Minibinder interface with a Paenibacillus JAB1/MPN/MOV34 domain

The binder covers a largely nonpolar surface of the target, a JAB1/MPN/MOV34 metalloenzyme domain-containing protein from Paenibacillus. One face of a helix and a neighboring loop form this surface, and the 63-residue binder lays a three-stranded sheet across both. All structures and all changes in binding described here come from computation, and none has been checked by measurement.

Target sequence: MPPESITLTSAVWQKMIDHCREAYPLEACGLLFGGDSTQSESLVSPIIDEFLPIANVASDPGHRFRMHPQQLIRALTRGSGEHPAGTRRALLGIVHSHPKAPPVPSSLDLDPLWNGIASYWIVSLSDLESPAVRAYTITCGGDKKPVSLPLVFRVGDNSP

Starting design: MSEEEYFDLEEAFKRARKKHPDVVRAEAYPVPTDDAIYAIVRFFGKSGKTYLEVEKVAKRLRR

Structure prediction before any mutation:
């Protein structure tokens, strides 16, 4: 079941937005990790505490994103590849930016690969000084067409 | 004939069920890289929960 809400740390929030701004006017993308995936069988509100930028290698990178395949695989296997290294990172989401479009997924953004991901994030830079960020859950209908639904999120703070 | 382009979905199920006993279905998406072909495998559980794993499919030969 998708989470009811999700939290990002302030550090992740800042790194994610900075990465998206640095790529402007091209789409940026990356992966969001957190928690201990072996410990949590039923998280109500997962916490994203790591952002990992991935190079966008789409042929039209101003309007599309495609994660660099080697970086993607390396990121997904870094705690569970040949050695279950002590890092038990859960993949909690992906993010990409829209340099000019609102933070709403296009039909082309909704790749079946990401069906069932806990959170799907879009950073809109149509206003560079005030980026708009939205999160979604992605579910699969009976015919495997992805459907996005709004996901409530919070940005945690680093202060006690 | 030449190279082991092999992805054993049954073995992937066995490994996934050790971690997630409720898994009943899987979908695999190939991802060719410079050093190998990998599969990103999404496993579907009875509860509607999904799990994503990466499996190595084939070795890339270089001279």
């Amino acid at each position: 079941m998708p989470p009811e809400s999700i939290t990002l740390t302030s550090a992740v929030w800042q790194k994610m937005i900075d990465h998206c701004r640095e790529a402007y006017p091209l789409e940026a993308c990356g992966l969001l990790f957190g928690g201990d995936s072996t410990q949590s069988e039923s998280l109500v509100s997962p916490i994203i505490d790591e952002f990992l930028p991935i190079a966008n290698v789409a042929s039209d990178p101003g309007h599309r994103f495609r994660m660099h395949p080697q970086q993607l695989i390396r990121a997904l296997t870094r705690g569970s590849g040949e050695h279950p290294a002590g890092t038990r990172r859960a993949l909690l989401g992906i993010v990409h930016s829209h340099p000019k479009a609102p933070p709403v997924p296009s039909s082309l953004d909704l790749d079946p690969l990401w069906n069932g991901i806990a959170s799907y994030w879009i950073v809109s830079l149509s206003d560079l000084e005030s980026p708009a960020v939205r999160a979604y859950t992605i579910t699969c209908g009976g015919d495997k067409k992805p459907v996005s639904l709004p996901l409530v999120f919070r940005v945690g703070d680093n202060s006690p | 004939m030449s190279e082991e382009e092999y992805f054993d979905l049954e073995e992937a199920f066995k490994r996934a069920r050790k971690k997630h006993p409720d898994v009943v279905r899987a979908e695999a998406y190939p991802v060719p890289t410079d050093d190998a072909i990998y599969a990103i495998v999404r496993f579907f559980g009875k509860s509607g929960k999904t799990y994503l794993e990466v499996e190595k499919v084939a070795k890339r030969l270089r001279r």

The target helix presents Pro69, Gln70, Leu72, Ile73, Leu76 and Thr77, and the loop runs from Pro112 to Ile117. Each trial makes replacements in the binder's working design, meaning the best one so far, and is compared with it.

Trial 1. Arg25 goes to Tyr, Tyr38 to Trp and Lys49 to Arg. Arg25 sits near the like charge of target Lys144, Tyr38 rests on target Ile73, and Lys49 grazes target Met1 and Glu41. The set is predicted to be neutral and is not kept. Tyr25 finds no lasting partner, Trp38 still covers Ile73, and Arg49 only brushes Met1. Removing the charge near Lys144 brings no evident gain in this combination.

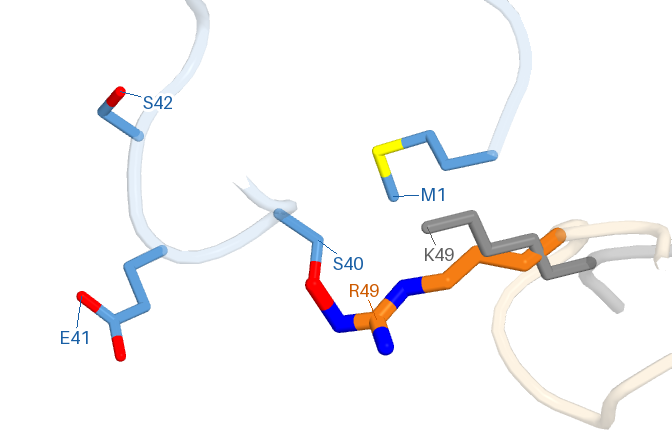
Lys49 to Arg near target Met1 and Glu41, with the old side chain in gray, the new one in orange and target residues in blue. Throughout, dashed lines are the polar contacts of just the one model drawn; only those that persist from model to model count as bonds in the text.

Trial 2. Tyr38 to Trp is made alone, in the second strand, where the tyrosine lies against target Ile73. By the model, the variant is about as likely to bind as the starting design, which stays in place. The larger ring keeps Ile73 and also reaches target Thr77. Either aromatic side chain appears to cover this part of the helix adequately.

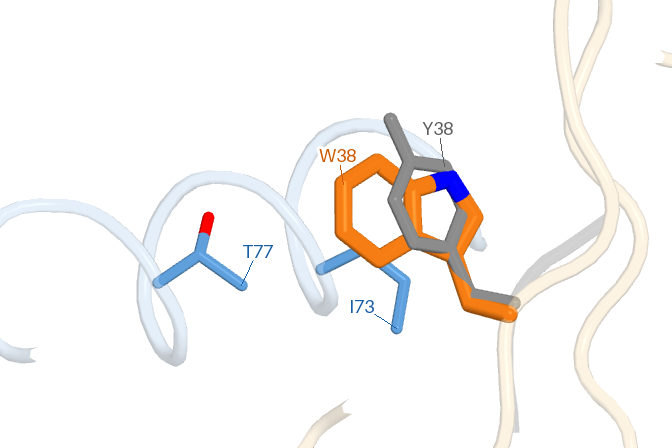
Tyr38 to Trp with target Ile73 and Thr77.

Trial 3. The replacements are Arg25 to Lys, Tyr29 to Phe and Ser47 to Asn. Arg25 is close to target Lys144, Tyr29 leans on target Pro112 and Leu113, and Ser47 lightly touches target Met1. The computed result is neutral, and none is carried forward. Phe29 keeps both loop contacts, suggesting that the tyrosine hydroxyl is dispensable. Lys25 and Asn47 make no persistent contact, and binder Arg42 loses its hydrogen bonds to the backbone of target Leu113 and Asn115.

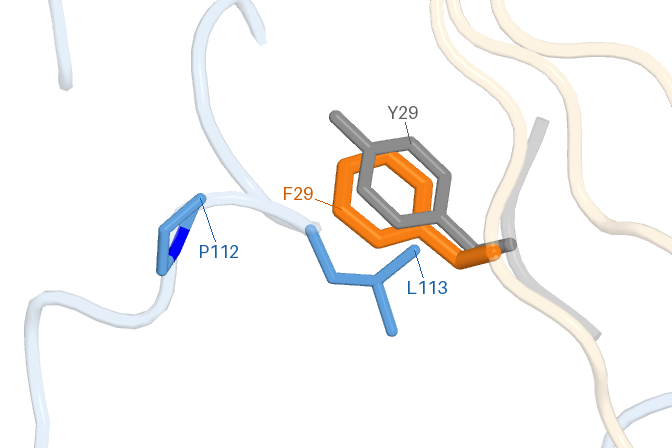
Tyr29 to Phe with target Pro112 and Leu113.

Trial 4. Val31 goes to Ile, Thr33 to His and Asp34 to His. Val31 contacts target Pro69 and Ile73, Thr33 contacts Pro69 and Gln70, and Asp34 forms a backbone hydrogen bond with Gln70. The combination is predicted to be strongly deleterious and is dropped. The binder can no longer be placed reliably. Three larger side chains may crowd this end of the helix, though their effects cannot be separated.

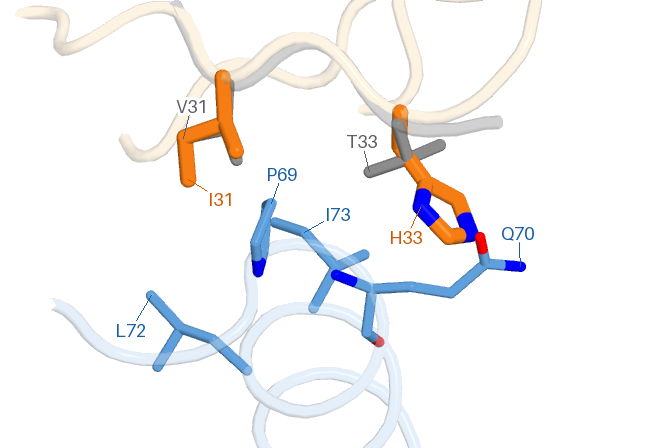
Val31 to Ile and Thr33 to His, laid onto the earlier design's pose, with target Pro69, Gln70, Leu72 and Ile73.

Trial 5. Three first-strand residues change: Glu27 to Tyr, Tyr29 to Trp and Thr33 to His. Glu27 forms a salt bridge with target Lys144, Tyr29 meets target Pro112 and Leu113, and Thr33 meets Pro69 and Gln70. The model finds the variant far less likely to bind, so it is discarded. No dependable pose emerges. His33 is shared with trial 4 and is a suspect, but the lost charge pair or the bulk of Trp29 could also be responsible.

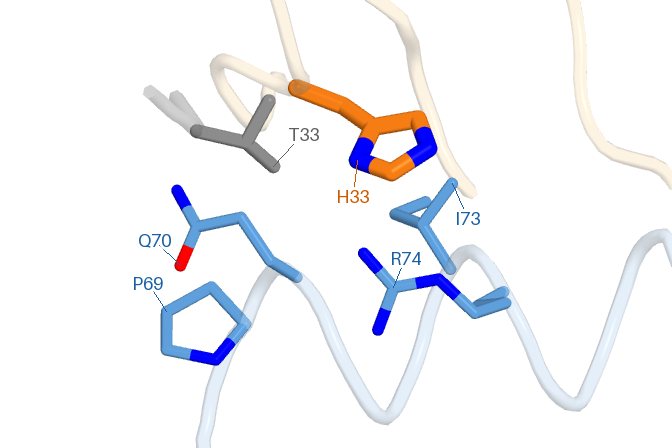
Thr33 to His with target Pro69, Gln70, Ile73 and Arg74.

Trial 6. Tyr38, on target Ile73, is replaced by Ile. This single replacement is computed to be highly unfavorable and is not adopted. The complex has no well-defined arrangement. Since Tyr and Trp both serve here, the position probably needs a broad aromatic face, which a shorter, branched side chain cannot supply however hydrophobic it is.

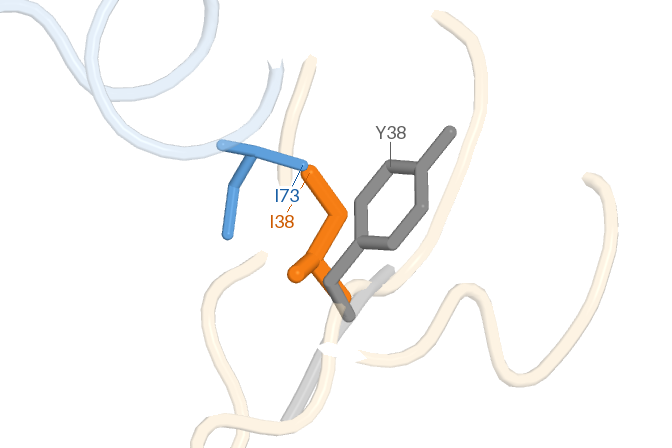
Tyr38 to Ile, laid onto the earlier design's pose, with target Ile73.

Trial 7. Arg25 goes to Tyr, Tyr29 to His and Tyr38 to Trp. The old residues lie near target Lys144, on Pro112 and Leu113, and on Ile73, respectively. Together the three are predicted to be beneficial, and all enter the working design. His29 and Trp38 keep their predecessors' partners, Tyr25 has no regular contact, and binder Thr50 now packs against target Gly116. Tyr25 and Trp38 were part of the neutral trial 1, which hints that the smaller ring of His29 fits the loop better, but no variant isolates it.

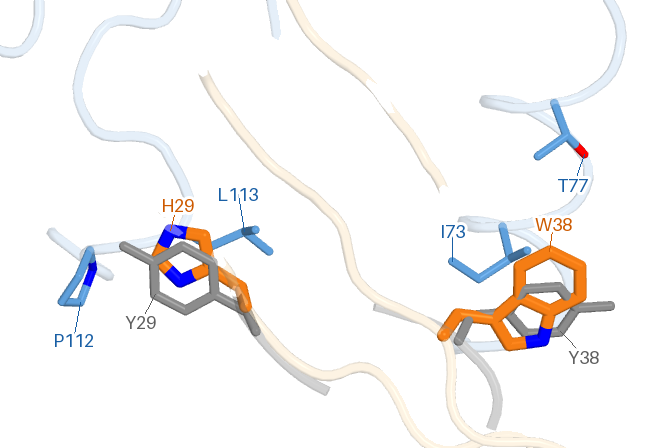
Tyr29 to His and Tyr38 to Trp with target Ile73, Thr77, Pro112 and Leu113.

Trial 8. Lys49, a third-strand residue that just reaches target Met1, goes to Arg. The prediction is neutral, and Lys49 stays. Arg49 donates a hydrogen bond to the backbone of target Glu41. At this exposed edge, such a bond probably gains little over one to water.

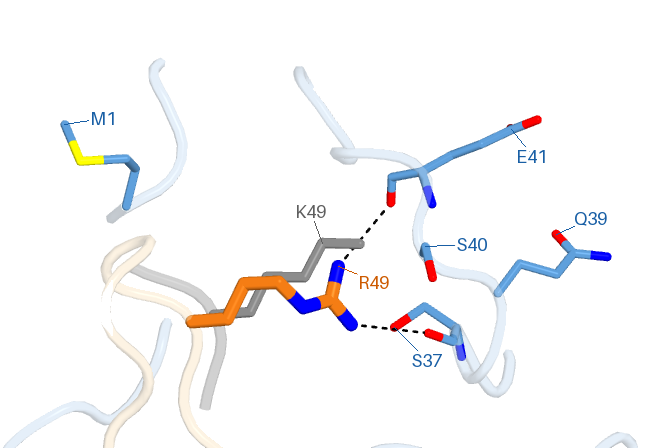
Lys49 to Arg with target Met1, Gln39, Ser40 and Glu41.

Trial 9. His29, which lies against target Pro112 and Leu113, goes to Asp. The variant is less likely to bind, by the model, and His29 is retained. Asp29 touches Leu113 but loses Pro112, while binder Arg42 gains contact with Leu113. A short, charged side chain is probably a poor substitute for a ring against these nonpolar residues.

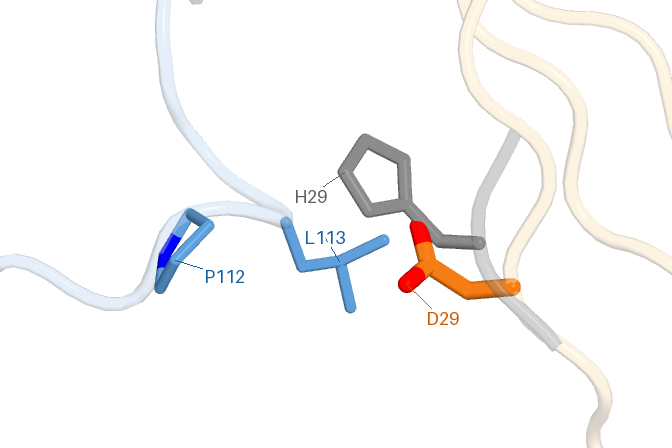
His29 to Asp with target Pro112 and Leu113.

Trial 10. His29 returns to Tyr, Val31 goes to Ala and Leu52 to Gln. His29 contacts target Pro112 and Leu113, Val31 contacts Pro69 and Ile73, and Leu52 contacts Leu76. The set is computed to be very unfavorable and is left behind. The binder's position becomes uncertain. Tyr29 is compatible with the starting interface, so the likelier cause is lost nonpolar packing on the helix from Ala31, Gln52 or both.

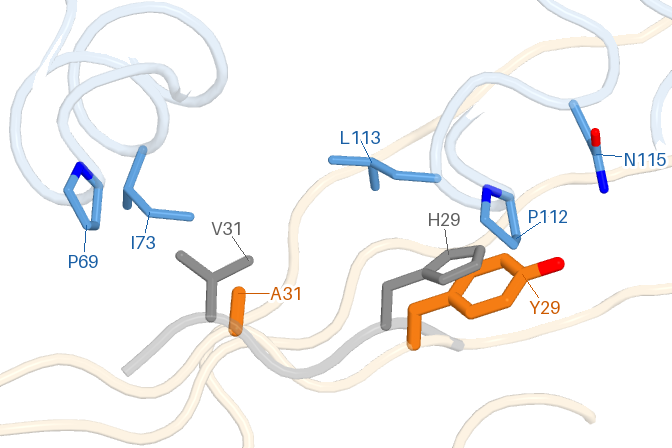
His29 to Tyr and Val31 to Ala, laid onto the earlier design's pose, with target Pro69, Ile73, Pro112 and Leu113.

Trial 11. The replacements are Thr33 to Ser, Phe44 to Ala and Leu52 to Phe. Thr33 touches target Pro69, Gln70 and Ile73, Phe44 lies on target Asn115, and Leu52 on Leu76. A large deleterious effect is predicted, and the working design is unchanged. Ser33 keeps only Gln70, Ala44 loses hold of the loop, and Phe52 trades Leu76 for target Leu91 and Trp114. The new contacts apparently fail to offset the losses, but no one replacement can be blamed.

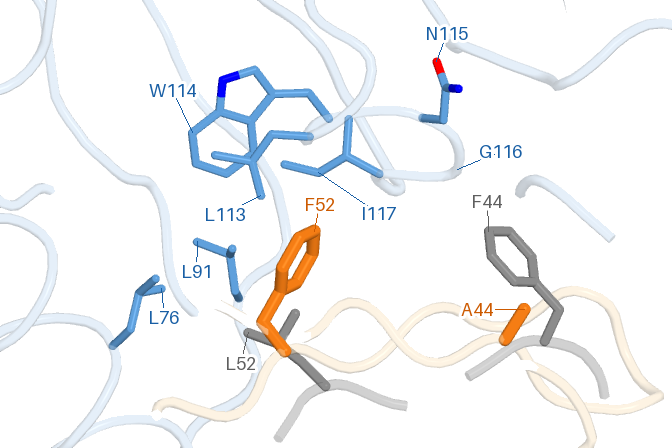
Leu52 to Phe and Phe44 to Ala with target Leu76, Leu91, Trp114 and Asn115.

Trial 12. Val54, which packs from the third strand against target Leu76 and Thr77, goes to Ala. The replacement is computed to be unfavorable and is not kept. Ala54 only skims Ile73, Leu76 and Thr77, and binder Thr50 stops packing on target Gly116. A salt bridge appears between binder Glu53 and target Arg88, but it seems not to compensate for the looser fit on the helix.

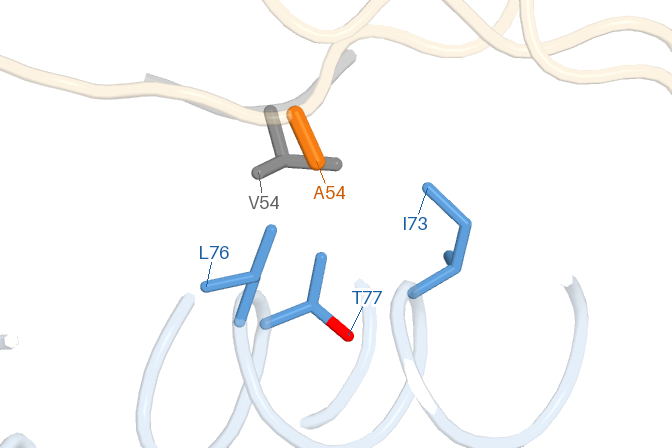
Val54 to Ala with target Ile73, Leu76 and Thr77.

Trial 13. Ile40 goes to Phe, Arg42 to Met and Val54 to Ile. Ile40 nestles among target Leu72, Ile73, Leu76 and Leu113. Arg42 hydrogen bonds to the backbone of target Asn115 and lies along Gly116 and Ile117, while Val54 contacts Leu76 and Thr77. By the model, this design is much less likely to bind, and it is set aside. It yields no trustworthy pose. Phe40 or Ile54 may overfill the space by the helix, and Met42 has no side-chain donor for the loop backbone; any of these could contribute.

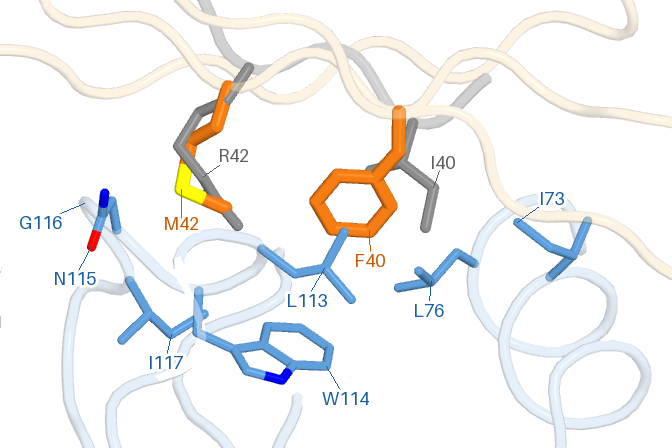
Ile40 to Phe and Arg42 to Met with target Ile73, Leu76 and Leu113 through Ile117.

Trial 14. Ile40 alone goes to Asn, at the center of the sheet where it meets target Leu72, Ile73, Leu76 and Leu113. The replacement is predicted to be severely deleterious, so Ile40 stays. The model cannot settle on a bound position. An amide buried among four aliphatic side chains would probably lose its water without finding hydrogen-bond partners.

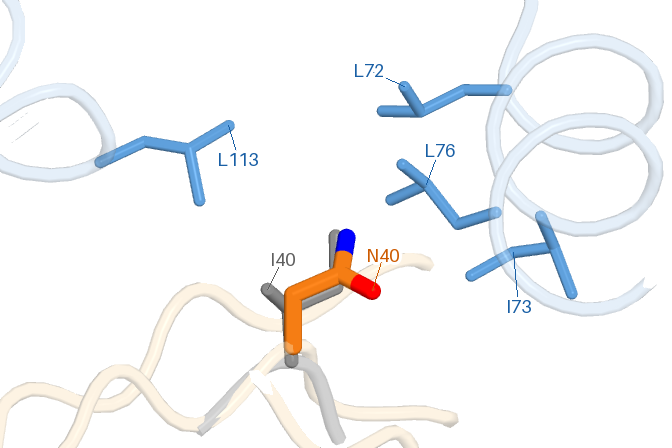
Ile40 to Asn, laid onto the earlier design's pose, with target Leu72, Ile73, Leu76 and Leu113.

Trial 15. Gly48, at the start of the third strand and without a regular target contact, goes to Ile. The computed effect is strongly unfavorable, and the glycine is kept. No reliable complex is obtained, and interface contacts do not explain why. The adjoining turn may need a backbone shape that glycine adopts easily and isoleucine does not.

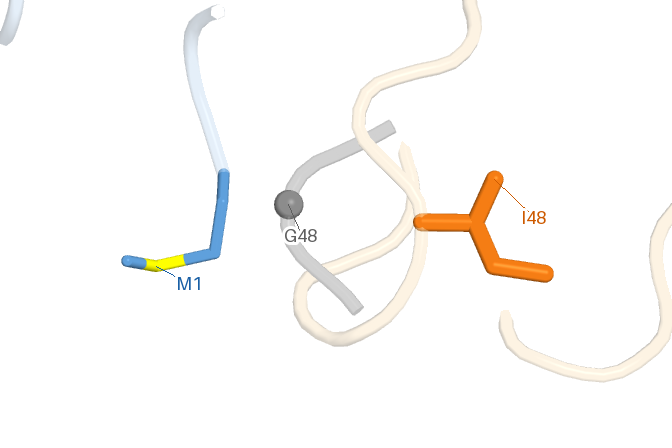
Gly48 to Ile, laid onto the earlier design's pose, with target Met1.

Trial 16. Arg42 goes to Trp in the second strand, where the arginine bonds to the backbone of target Asn115 and lies against Gly116 and Ile117. The model makes the variant far more likely to bind, and it becomes the working design. Trp42 keeps Gly116 and Ile117, adds target Leu91 and hydrogen bonds to the Leu113 backbone. Binder Glu27 gains a hydrogen bond to target Asn115, His29 gains one to the Pro112 backbone, and Leu52 packs on Leu91. The indole probably suits this site because it fills a nonpolar space while still offering a donor to the loop.

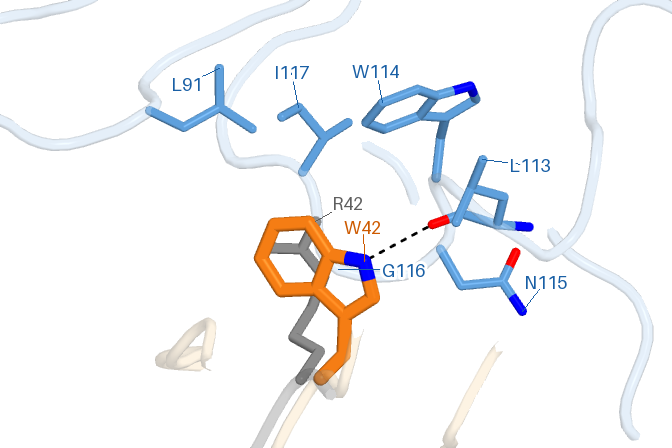
Arg42 to Trp with target Leu91 and Leu113 through Ile117.

Trial 17. Ser2 goes to Arg, Ala16 to Met and Lys49 to Arg. Ser2 and Ala16 make no lasting target contact, and Lys49 grazes target Met1. The set is predicted to be neutral and is not carried forward. Arg2 and Met16 remain off the interface, and Arg49 only brushes target Met1 and Glu41, which probably explains the lack of effect.

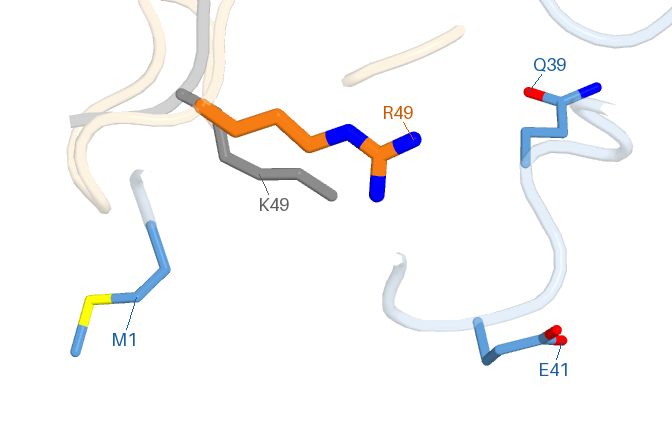
Lys49 to Arg with target Met1, Gln39 and Glu41.

The best design overall comes from trial 16 and carries Arg25 to Tyr, Tyr29 to His, Tyr38 to Trp and Arg42 to Trp. It is predicted to be far more likely to bind than the starting design, and its interface is modelled with confidence.

Final design: MSEEEYFDLEEAFKRARKKHPDVVYAEAHPVPTDDAIWAIVWFFGKSGKTYLEVEKVAKRLRR

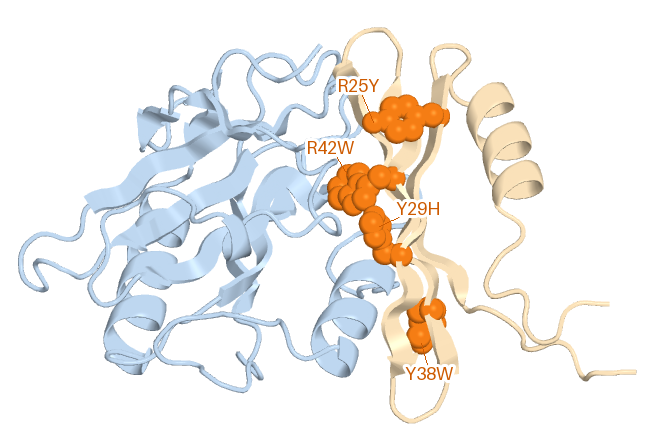
The whole final complex, with the target in pale blue, the binder in pale orange and side chains that differ from the start as orange spheres.

Against the target helix, the predictions favor close nonpolar packing: binder Ile40 in the aliphatic cluster, an aromatic Tyr or Trp at 38 over target Ile73, and Val54 on target Leu76 and Thr77. Binder Val31, Thr33, Asp34, Phe44 and Leu52 also line the interface and look worth keeping, although they were changed only in groups.

Against the target loop, the predictions favor rings that can also hydrogen bond to the backbone. Binder Trp42, reaching target Leu91, gives the clearest gain, and His29 on target Pro112 and Leu113 has less direct support. Binder Glu27 and Thr50 add hydrogen bonds to target Asn115 and Gly116.

The predictions argue against Asn at binder position 40, Ile at 38, Asp at 29, Ala at 54 and Ile in place of Gly48, and more tentatively against added bulk at 31 to 34. The replacements tried at binder positions 2, 16, 47 and 49 show no predicted benefit.